Client: The target is a core-binding (CB) domain-containing protein from Pseudonocardia: MEPQPVTEDPAGPADGVTNRLEPYVAWLATQIGDEATRRRYREVAEAFLRFSAADRGAPGTRGQRFVVAHRDRAAPETTRAAMDRLVEYDAVVRCTLPFDT

The starting binder is an antibody Fv: VH: QVQLVQSGAEVKKPGASVKVSCKGSGYNFDGYHIHWVRQAPGQRLEWIGEINPLFSFTKYNQKFKGRVTLTVDISASTAYMELSSLRSEDTAVYYCARLLLFRKISGDADIWGQGTLVTVSS VL: DVVMTQSPLSLPVTPGEPASISCRSSQSLLANNGINALNWYLQKPGQSPQLLIYGASNRFSGVPDRFSGSGSGTDFTLKISRVEAEDVGVYYCMQALQVPLTFGQGTKVEIK

Predicted starting complex, target first:
Amino acid sequence: MEPQPVTEDPAGPADGVTNRLEPYVAWLATQIGDEATRRRYREVAEAFLRFSAADRGAPGTRGQRFVVAHRDRAAPETTRAAMDRLVEYDAVVRCTLPFDT
Amino acid sequence: QVQLVQSGAEVKKPGASVKVSCKGSGYNFDGYHIHWVRQAPGQRLEWIGEINPLFSFTKYNQKFKGRVTLTVDISASTAYMELSSLRSEDTAVYYCARLLLFRKISGDADIWGQGTLVTVSS
Amino acid sequence: DVVMTQSPLSLPVTPGEPASISCRSSQSLLANNGINALNWYLQKPGQSPQLLIYGASNRFSGVPDRFSGSGSGTDFTLKISRVEAEDVGVYYCMQALQVPLTFGQGTKVEIK
């Protein structure tokens, strides 16, 4: 079965967030077996990208401000755990070895 | 064709700010970090910082702490470096680059922009 | 910051002769995965830097095999087995293990 293409790219949110996160979601699947957790982390990543696109504050505090802003949708500890995975993935795509840091 | 194209030369007075753009094309722009490196006349290359275009995660050389801001506009496939409180010693050619560091993860590419001369003089 | 020190800083060569450039780091560049986080670049006159060697010893695509890198830990060497006229420019080593990324002073290679 062929994976479903991102058929809503032209009709969905204009920002293309879901399509851009496909590599991250694929990486999460190698790290986390629980599908519900992966879905939750994907949703946090999508929200973070939309927050970042609208954010006019200092970039250095964006992550912390996002965790606070997202508190009505998920507990800060849950959001922070998802954000930690984004930071981990960032290290992977940065090509910054060593692994296992 | 994979390339990074930078904005044109700038002449600034001390105390002003400059914002240099770096437009990527020919590849998935948000899949790779953009680094910024400068070179003052006759001097070595100096790393300024880097940004992950997808998440806007940044790292900065502390030498520039408080004066440099890296941003991206994903819809325009463009990264920006803004340097404030300019001094004469900030006169340099500023490069953006997609660096191949330890090993390649995707594609075998190390790409540098053409450089942007920023001149700071009174 | 990791200090990168190159020698020599100026290297006049006759075409066809070998050249050797040393780069020393103030700290080991050997990462946990056994790869040395050391790149070599050539900046030809009026051009942007171009990658020659990554991970201390891996030639980047399109780089002629007369270029080779070696070394581990804190001591690294770039060798050019037979210098050609198009090899003139400034050679830089760069460490990529720690932020900030840092470059050596550069070695200017020129034809005498």

Where do they meet?

Consultant: On a largely helical patch. All structures and binding outcomes here are computed predictions, not measurements. I use HC and LC for the binder's heavy and light chains, each numbered sequentially.

In CDR-H2, HC Leu54, Phe55 and Phe57 lie against a hydrophobic surface that includes target Leu21, Phe48, Leu49 and Leu86. HC His33 and Asn52 hydrogen-bond to target Asp90, while HC Asp30 and Glu50 form salt bridges with target Arg20 and Arg94, respectively.

Client: What does HC Leu54Gln do?

Consultant: The leucine rests against target Arg20 and Leu49. Predicted binding is greatly reduced relative to the parent, meaning the best design so far. No reliable pose emerges, probably because a polar amide is a poor partner for that greasy surface.

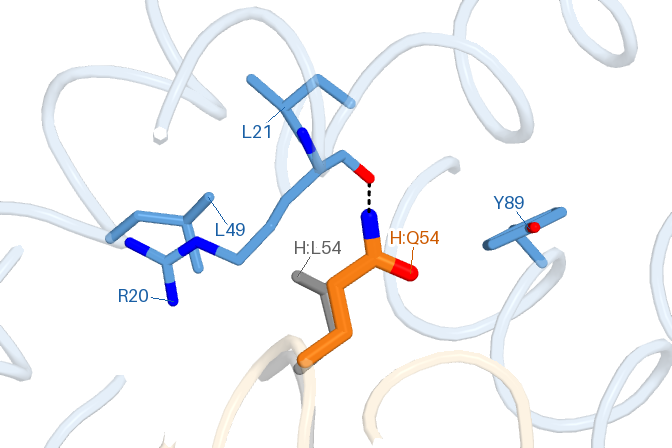
HC Leu54Gln near target Arg20 and Leu49, with the old side chain gray, the new one orange and target residues blue. Only one of the repeated predictions is pictured each time, with dashes for its possible hydrogen bonds; the text follows the consensus of the predictions, so the two can differ.

Client: And HC Arg103Asp, in CDR-H3?

Consultant: The arginine only grazes target Cys95 and Phe99. Predicted binding is reduced, and the binder's placement becomes uncertain. Arginine's length or charge may matter, though such light contacts explain little.

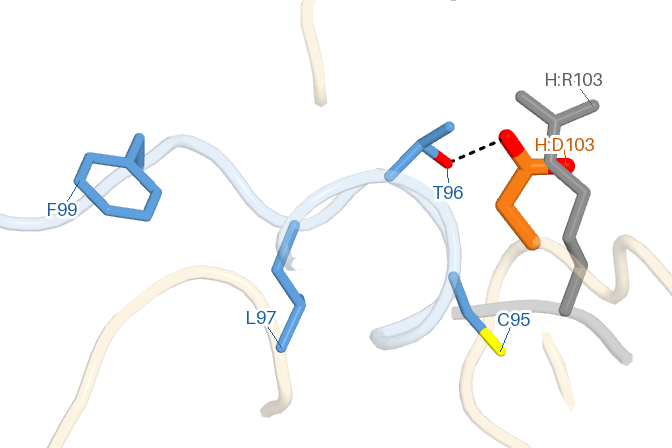
HC Arg103Asp near target Cys95 and Phe99.

Client: What about HC Asp30Tyr with HC Asn52Ser?

Consultant: The aspartate pairs with target Arg20, and the asparagine hydrogen-bonds to target Asp90. This variant has sharply reduced predicted binding and no dependable pose. Losing either polar contact could be responsible.

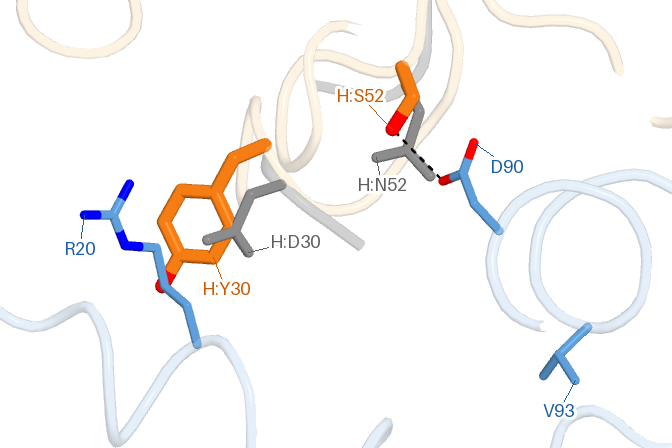
HC Asp30Tyr and Asn52Ser with target Arg20, Asp90 and Val93.

Client: How does LC Asn33Phe fare?

Consultant: This CDR-L1 asparagine brushes target Leu97 and Pro98. Predicted binding is essentially unchanged, so the parent stays. The binder shifts and the ring finds no lasting contact, suggesting that this position contributes little.

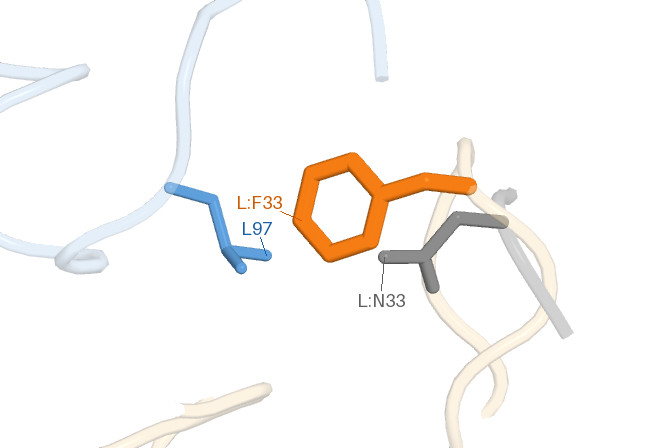
LC Asn33Phe near target Leu97.

Client: What happens with HC Phe57Tyr?

Consultant: The phenylalanine sits against target Phe48, Leu86, Val87 and Asp90. Predicted binding is greatly reduced, with no convincing pose. Tyrosine adds only a hydroxyl, so the site seems closely matched to a plain, nonpolar ring.

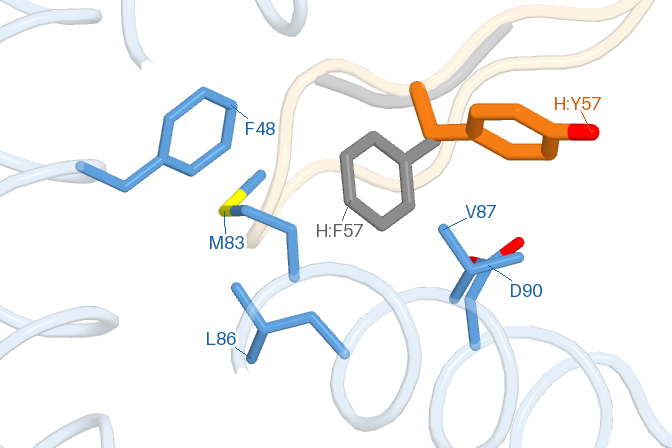
HC Phe57Tyr overlaid on the parent's pose, with target Phe48, Leu86, Val87 and Asp90.

Client: And HC Phe55His?

Consultant: That ring nestles among target Leu21, Phe48, Leu49, Leu86 and Tyr89. Histidine leaves predicted binding much reduced and the complex poorly defined. Its smaller, polar ring presumably gives up water without gaining good partners among these hydrophobic residues.

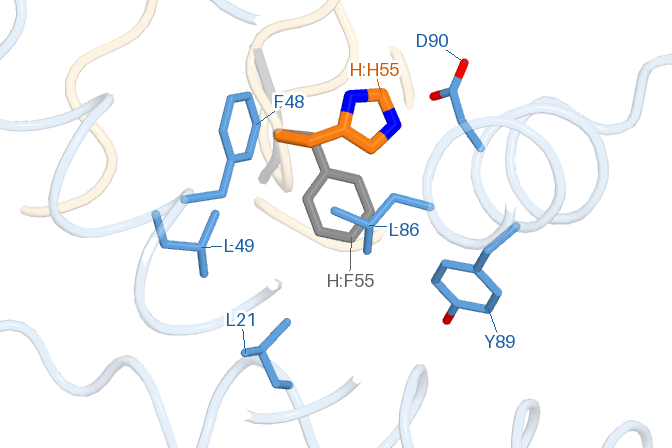
HC Phe55His overlaid on the parent's pose, with target Leu21, Phe48, Leu49, Leu86 and Tyr89.

Client: Suppose HC Leu54Val and HC Phe57Met come together?

Consultant: The leucine meets target Arg20 and Leu49, and the ring covers the patch around target Phe48 and Val87. Predicted binding is strongly reduced, without a trustworthy pose. Both replacements are hydrophobic, so shape probably matters too, although their effects cannot be separated.

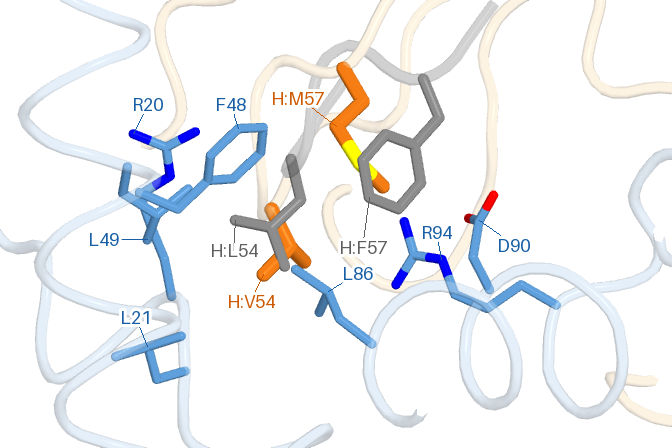
HC Leu54Val and Phe57Met with target Arg20, Phe48, Leu49 and Leu86.

Client: What about HC Leu54Trp?

Consultant: This replaces the same leucine beside target Arg20 and Leu49. There is a large reduction in predicted binding, and no clear pose. The indole may be too bulky for a space that suits leucine.

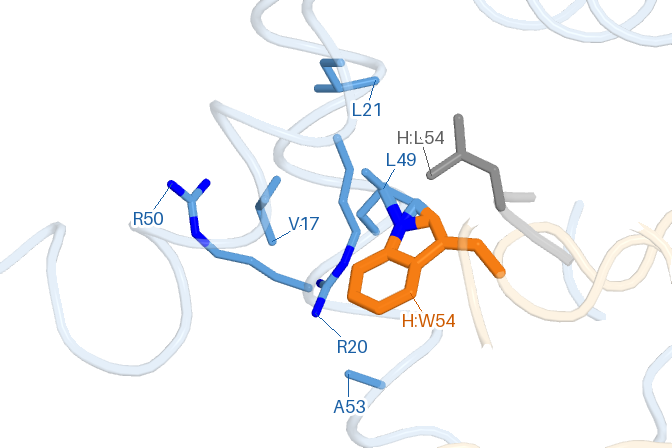
HC Leu54Trp near target Arg20, Leu21 and Leu49.

Client: And HC Phe102Leu with HC Asp108Asn?

Consultant: Both are in CDR-H3, where the phenylalanine touches target Thr96 and the aspartate has no consistent target contact. Predicted binding is improved, and this variant becomes the parent.

HC Leu102 lies against target Thr96 and Leu97 and makes a backbone-to-backbone hydrogen bond with target Cys95. HC Asn108 still has no steady partner. The smaller leucine may let the loop approach more closely, but removing a negative charge could also help, so neither substitution gets sole credit.

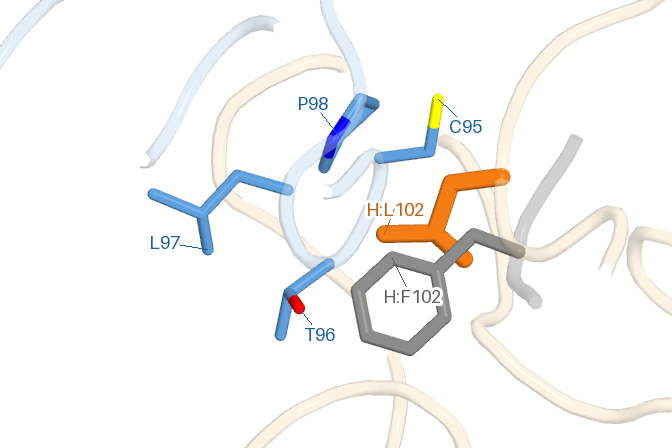
HC Phe102Leu with target Cys95, Thr96 and Leu97.

Client: What does HC Phe57Lys do on that parent?

Consultant: The ring still contacts target Phe48, Leu86, Val87 and Asp90. Predicted binding is heavily reduced, and the binder cannot be placed reliably. Even with target Asp90 nearby, a flexible, charged side chain seems unable to replace aromatic packing.

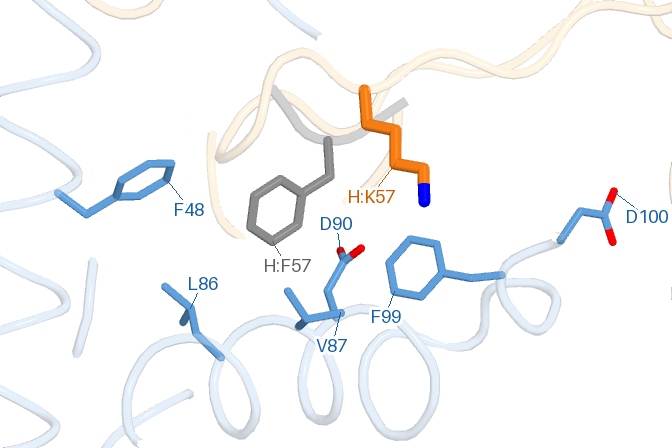
HC Phe57Lys with target Phe48, Leu86, Val87 and Asp90.

Client: How about HC Arg103Gly?

Consultant: In this parent the arginine just skims target Cys95. With glycine, predicted binding is reduced. The pose moves and that contact fades. Since aspartate also does worse, arginine may help position the loop, but the contacts do not settle this.

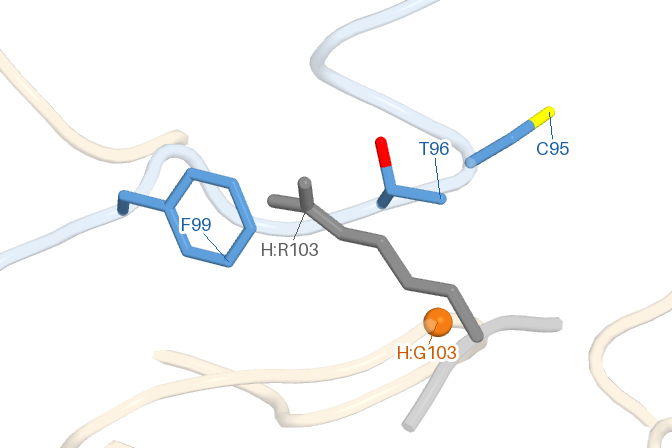
HC Arg103Gly near target Cys95, Thr96 and Phe99.

Client: And HC Tyr32His with HC Phe57Leu?

Consultant: The CDR-H1 tyrosine has no persistent target contact, while the phenylalanine occupies its patch by target Phe48 and Leu86. Predicted binding is greatly reduced, with no secure pose. Losing the phenylalanine is the likelier cause, though the tyrosine could support the binder's own loops.

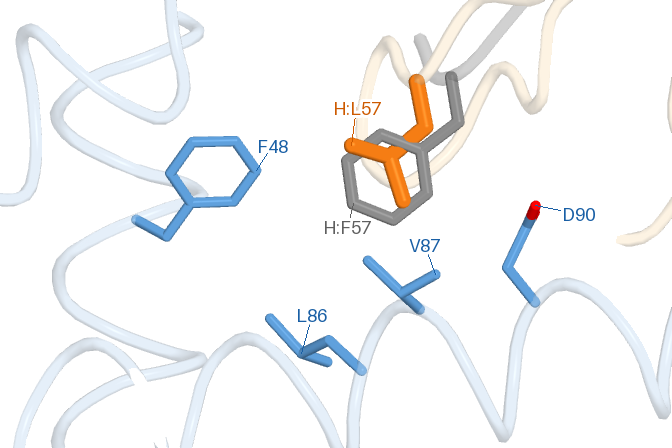
HC Phe57Leu with target Phe48, Leu86, Val87 and Asp90.

Client: What if HC Phe57Leu comes with HC Asp30Ser?

Consultant: The ring has the same neighbors, and the aspartate leans on target Arg20. Again predicted binding is much reduced and the pose is uncertain. The shared substitution suggests that leucine cannot fill in for a flat ring, although no variant tests it alone.

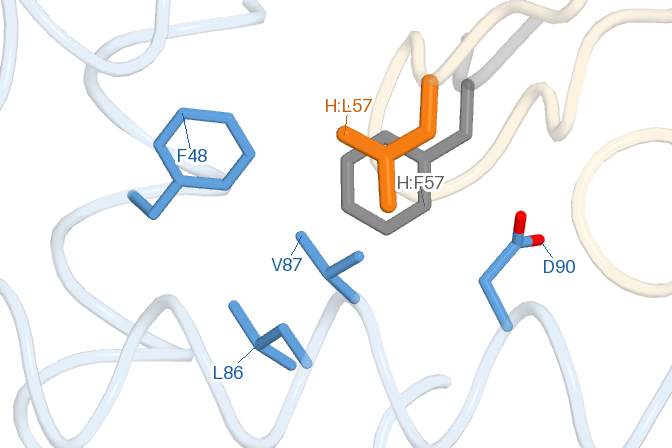
HC Phe57Leu beside target Phe48, Leu86, Val87 and Asp90.

Client: What does HC Leu101Gly do?

Consultant: This CDR-H3 leucine rests on target Thr96. Predicted binding is reduced. The binder shifts, with glycine only grazing target Arg94. LC Asn33 gains contact with target Phe99, but HC Leu102 loses target Leu97. The leucine probably supplies nonpolar packing that also steadies the loop.

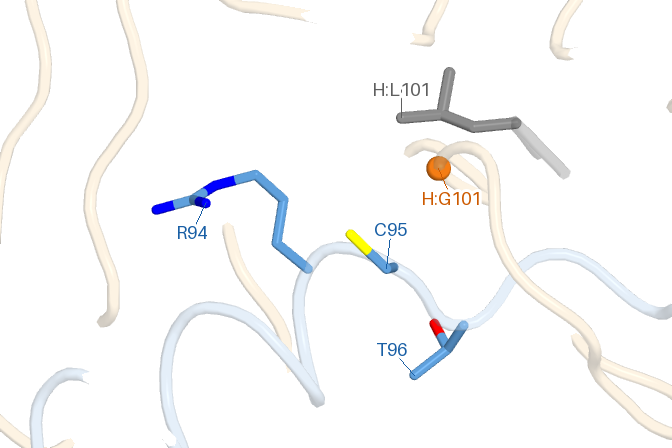
HC Leu101Gly with target Arg94, Cys95 and Thr96.

Client: And LC Val99Leu?

Consultant: This CDR-L3 valine makes no regular contact with the target. Predicted binding is improved, and the substitution is carried forward. Leucine reaches target Arg94, plausibly because its extra carbon lets it meet the nonpolar stretch of the arginine side chain.

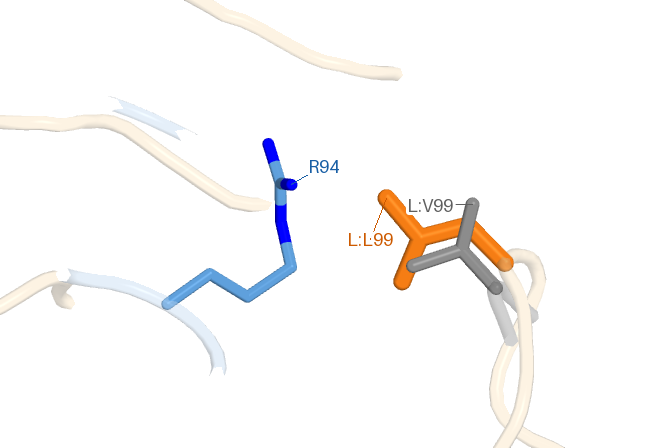
LC Val99Leu beside target Arg94.

Client: What about HC Ser56Val?

Consultant: The serine sits between the two CDR-H2 phenylalanines and lightly touches target Arg62. Valine gives improved predicted binding and joins the parent. The backbones of both HC Val56 and Phe55 now hydrogen-bond to target Arg62. Valine's side chain cannot form such bonds, so its branching may favor a loop shape that presents the backbone well.

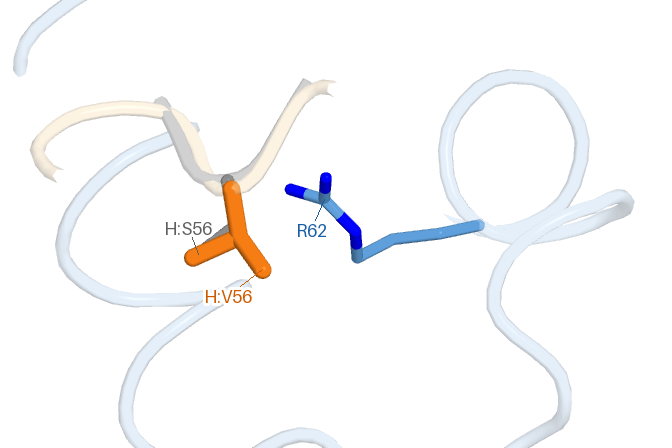
HC Ser56Val beside target Arg62.

Client: And HC Leu101Asp?

Consultant: In the current parent, this leucine lies against target Arg94. Predicted binding is greatly reduced, and no reliable pose remains. Aspartate might seem a natural partner for arginine, but, as with glycine, losing nonpolar bulk appears costly. Burying a charge may add to the penalty.

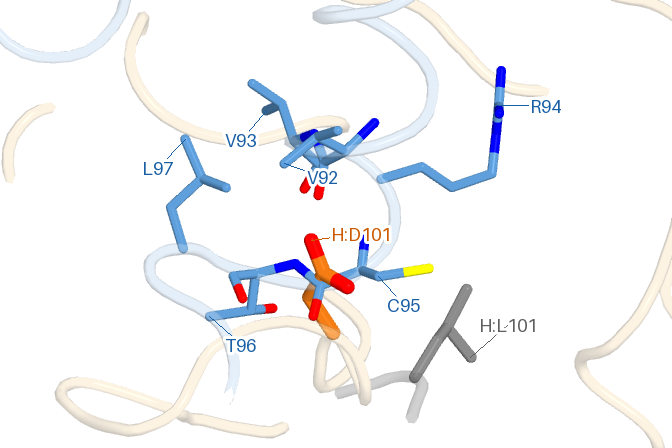
HC Leu101Asp overlaid on the parent's pose, with target Val93, Arg94 and Thr96.

Client: Which design comes out best overall?

Consultant: The one carrying HC Ser56Val, Phe102Leu and Asp108Asn with LC Val99Leu: VH: QVQLVQSGAEVKKPGASVKVSCKGSGYNFDGYHIHWVRQAPGQRLEWIGEINPLFVFTKYNQKFKGRVTLTVDISASTAYMELSSLRSEDTAVYYCARLLLLRKISGNADIWGQGTLVTVSS VL: DVVMTQSPLSLPVTPGEPASISCRSSQSLLANNGINALNWYLQKPGQSPQLLIYGASNRFSGVPDRFSGSGSGTDFTLKISRVEAEDVGVYYCMQALQLPLTFGQGTKVEIK

Its predicted binding is greatly improved over the start, and its modeled interface is moderately confident. Here HC Leu102 and Arg103 both contact target Cys95, and that arginine hydrogen-bonds to the backbone of target Val92.

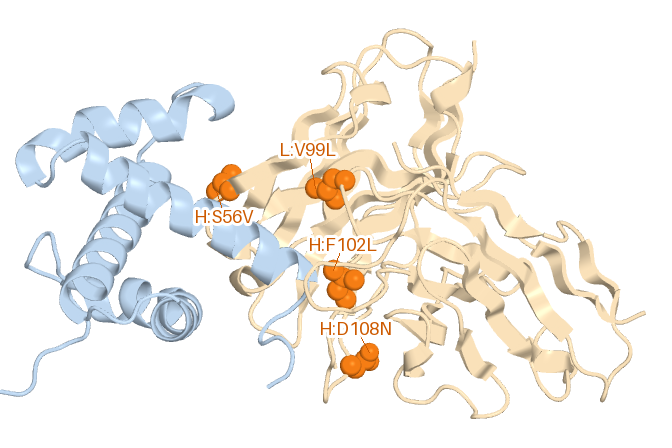
The whole final complex, with the target pale blue, the binder pale orange and side chains that differ from the start as orange spheres.

Client: So what does this target want from a binder?

Consultant: The predictions favor a closely fitted hydrophobic CDR-H2, with leucine at HC 54 and phenylalanines at HC 55 and 57 covering the surface around target Phe48, Leu49 and Leu86. Valine is favored at HC 56, where the backbone meets target Arg62.

Around target Arg94, they favor leucines at HC 101 and LC 99 alongside the salt bridge from HC Glu50. The best model also keeps HC His33 and Asn52 on target Asp90 and HC Asp30 on target Arg20, though none of these polar contacts is tested alone. In CDR-H3, the predictions favor keeping HC Arg103 and taking HC Leu102 and Asn108 as a pair.

They disfavor polar or charged replacements in the hydrophobic patch, even one added hydroxyl at HC 57, as well as tryptophan at HC 54 and glycine or aspartate at HC 101 or 103.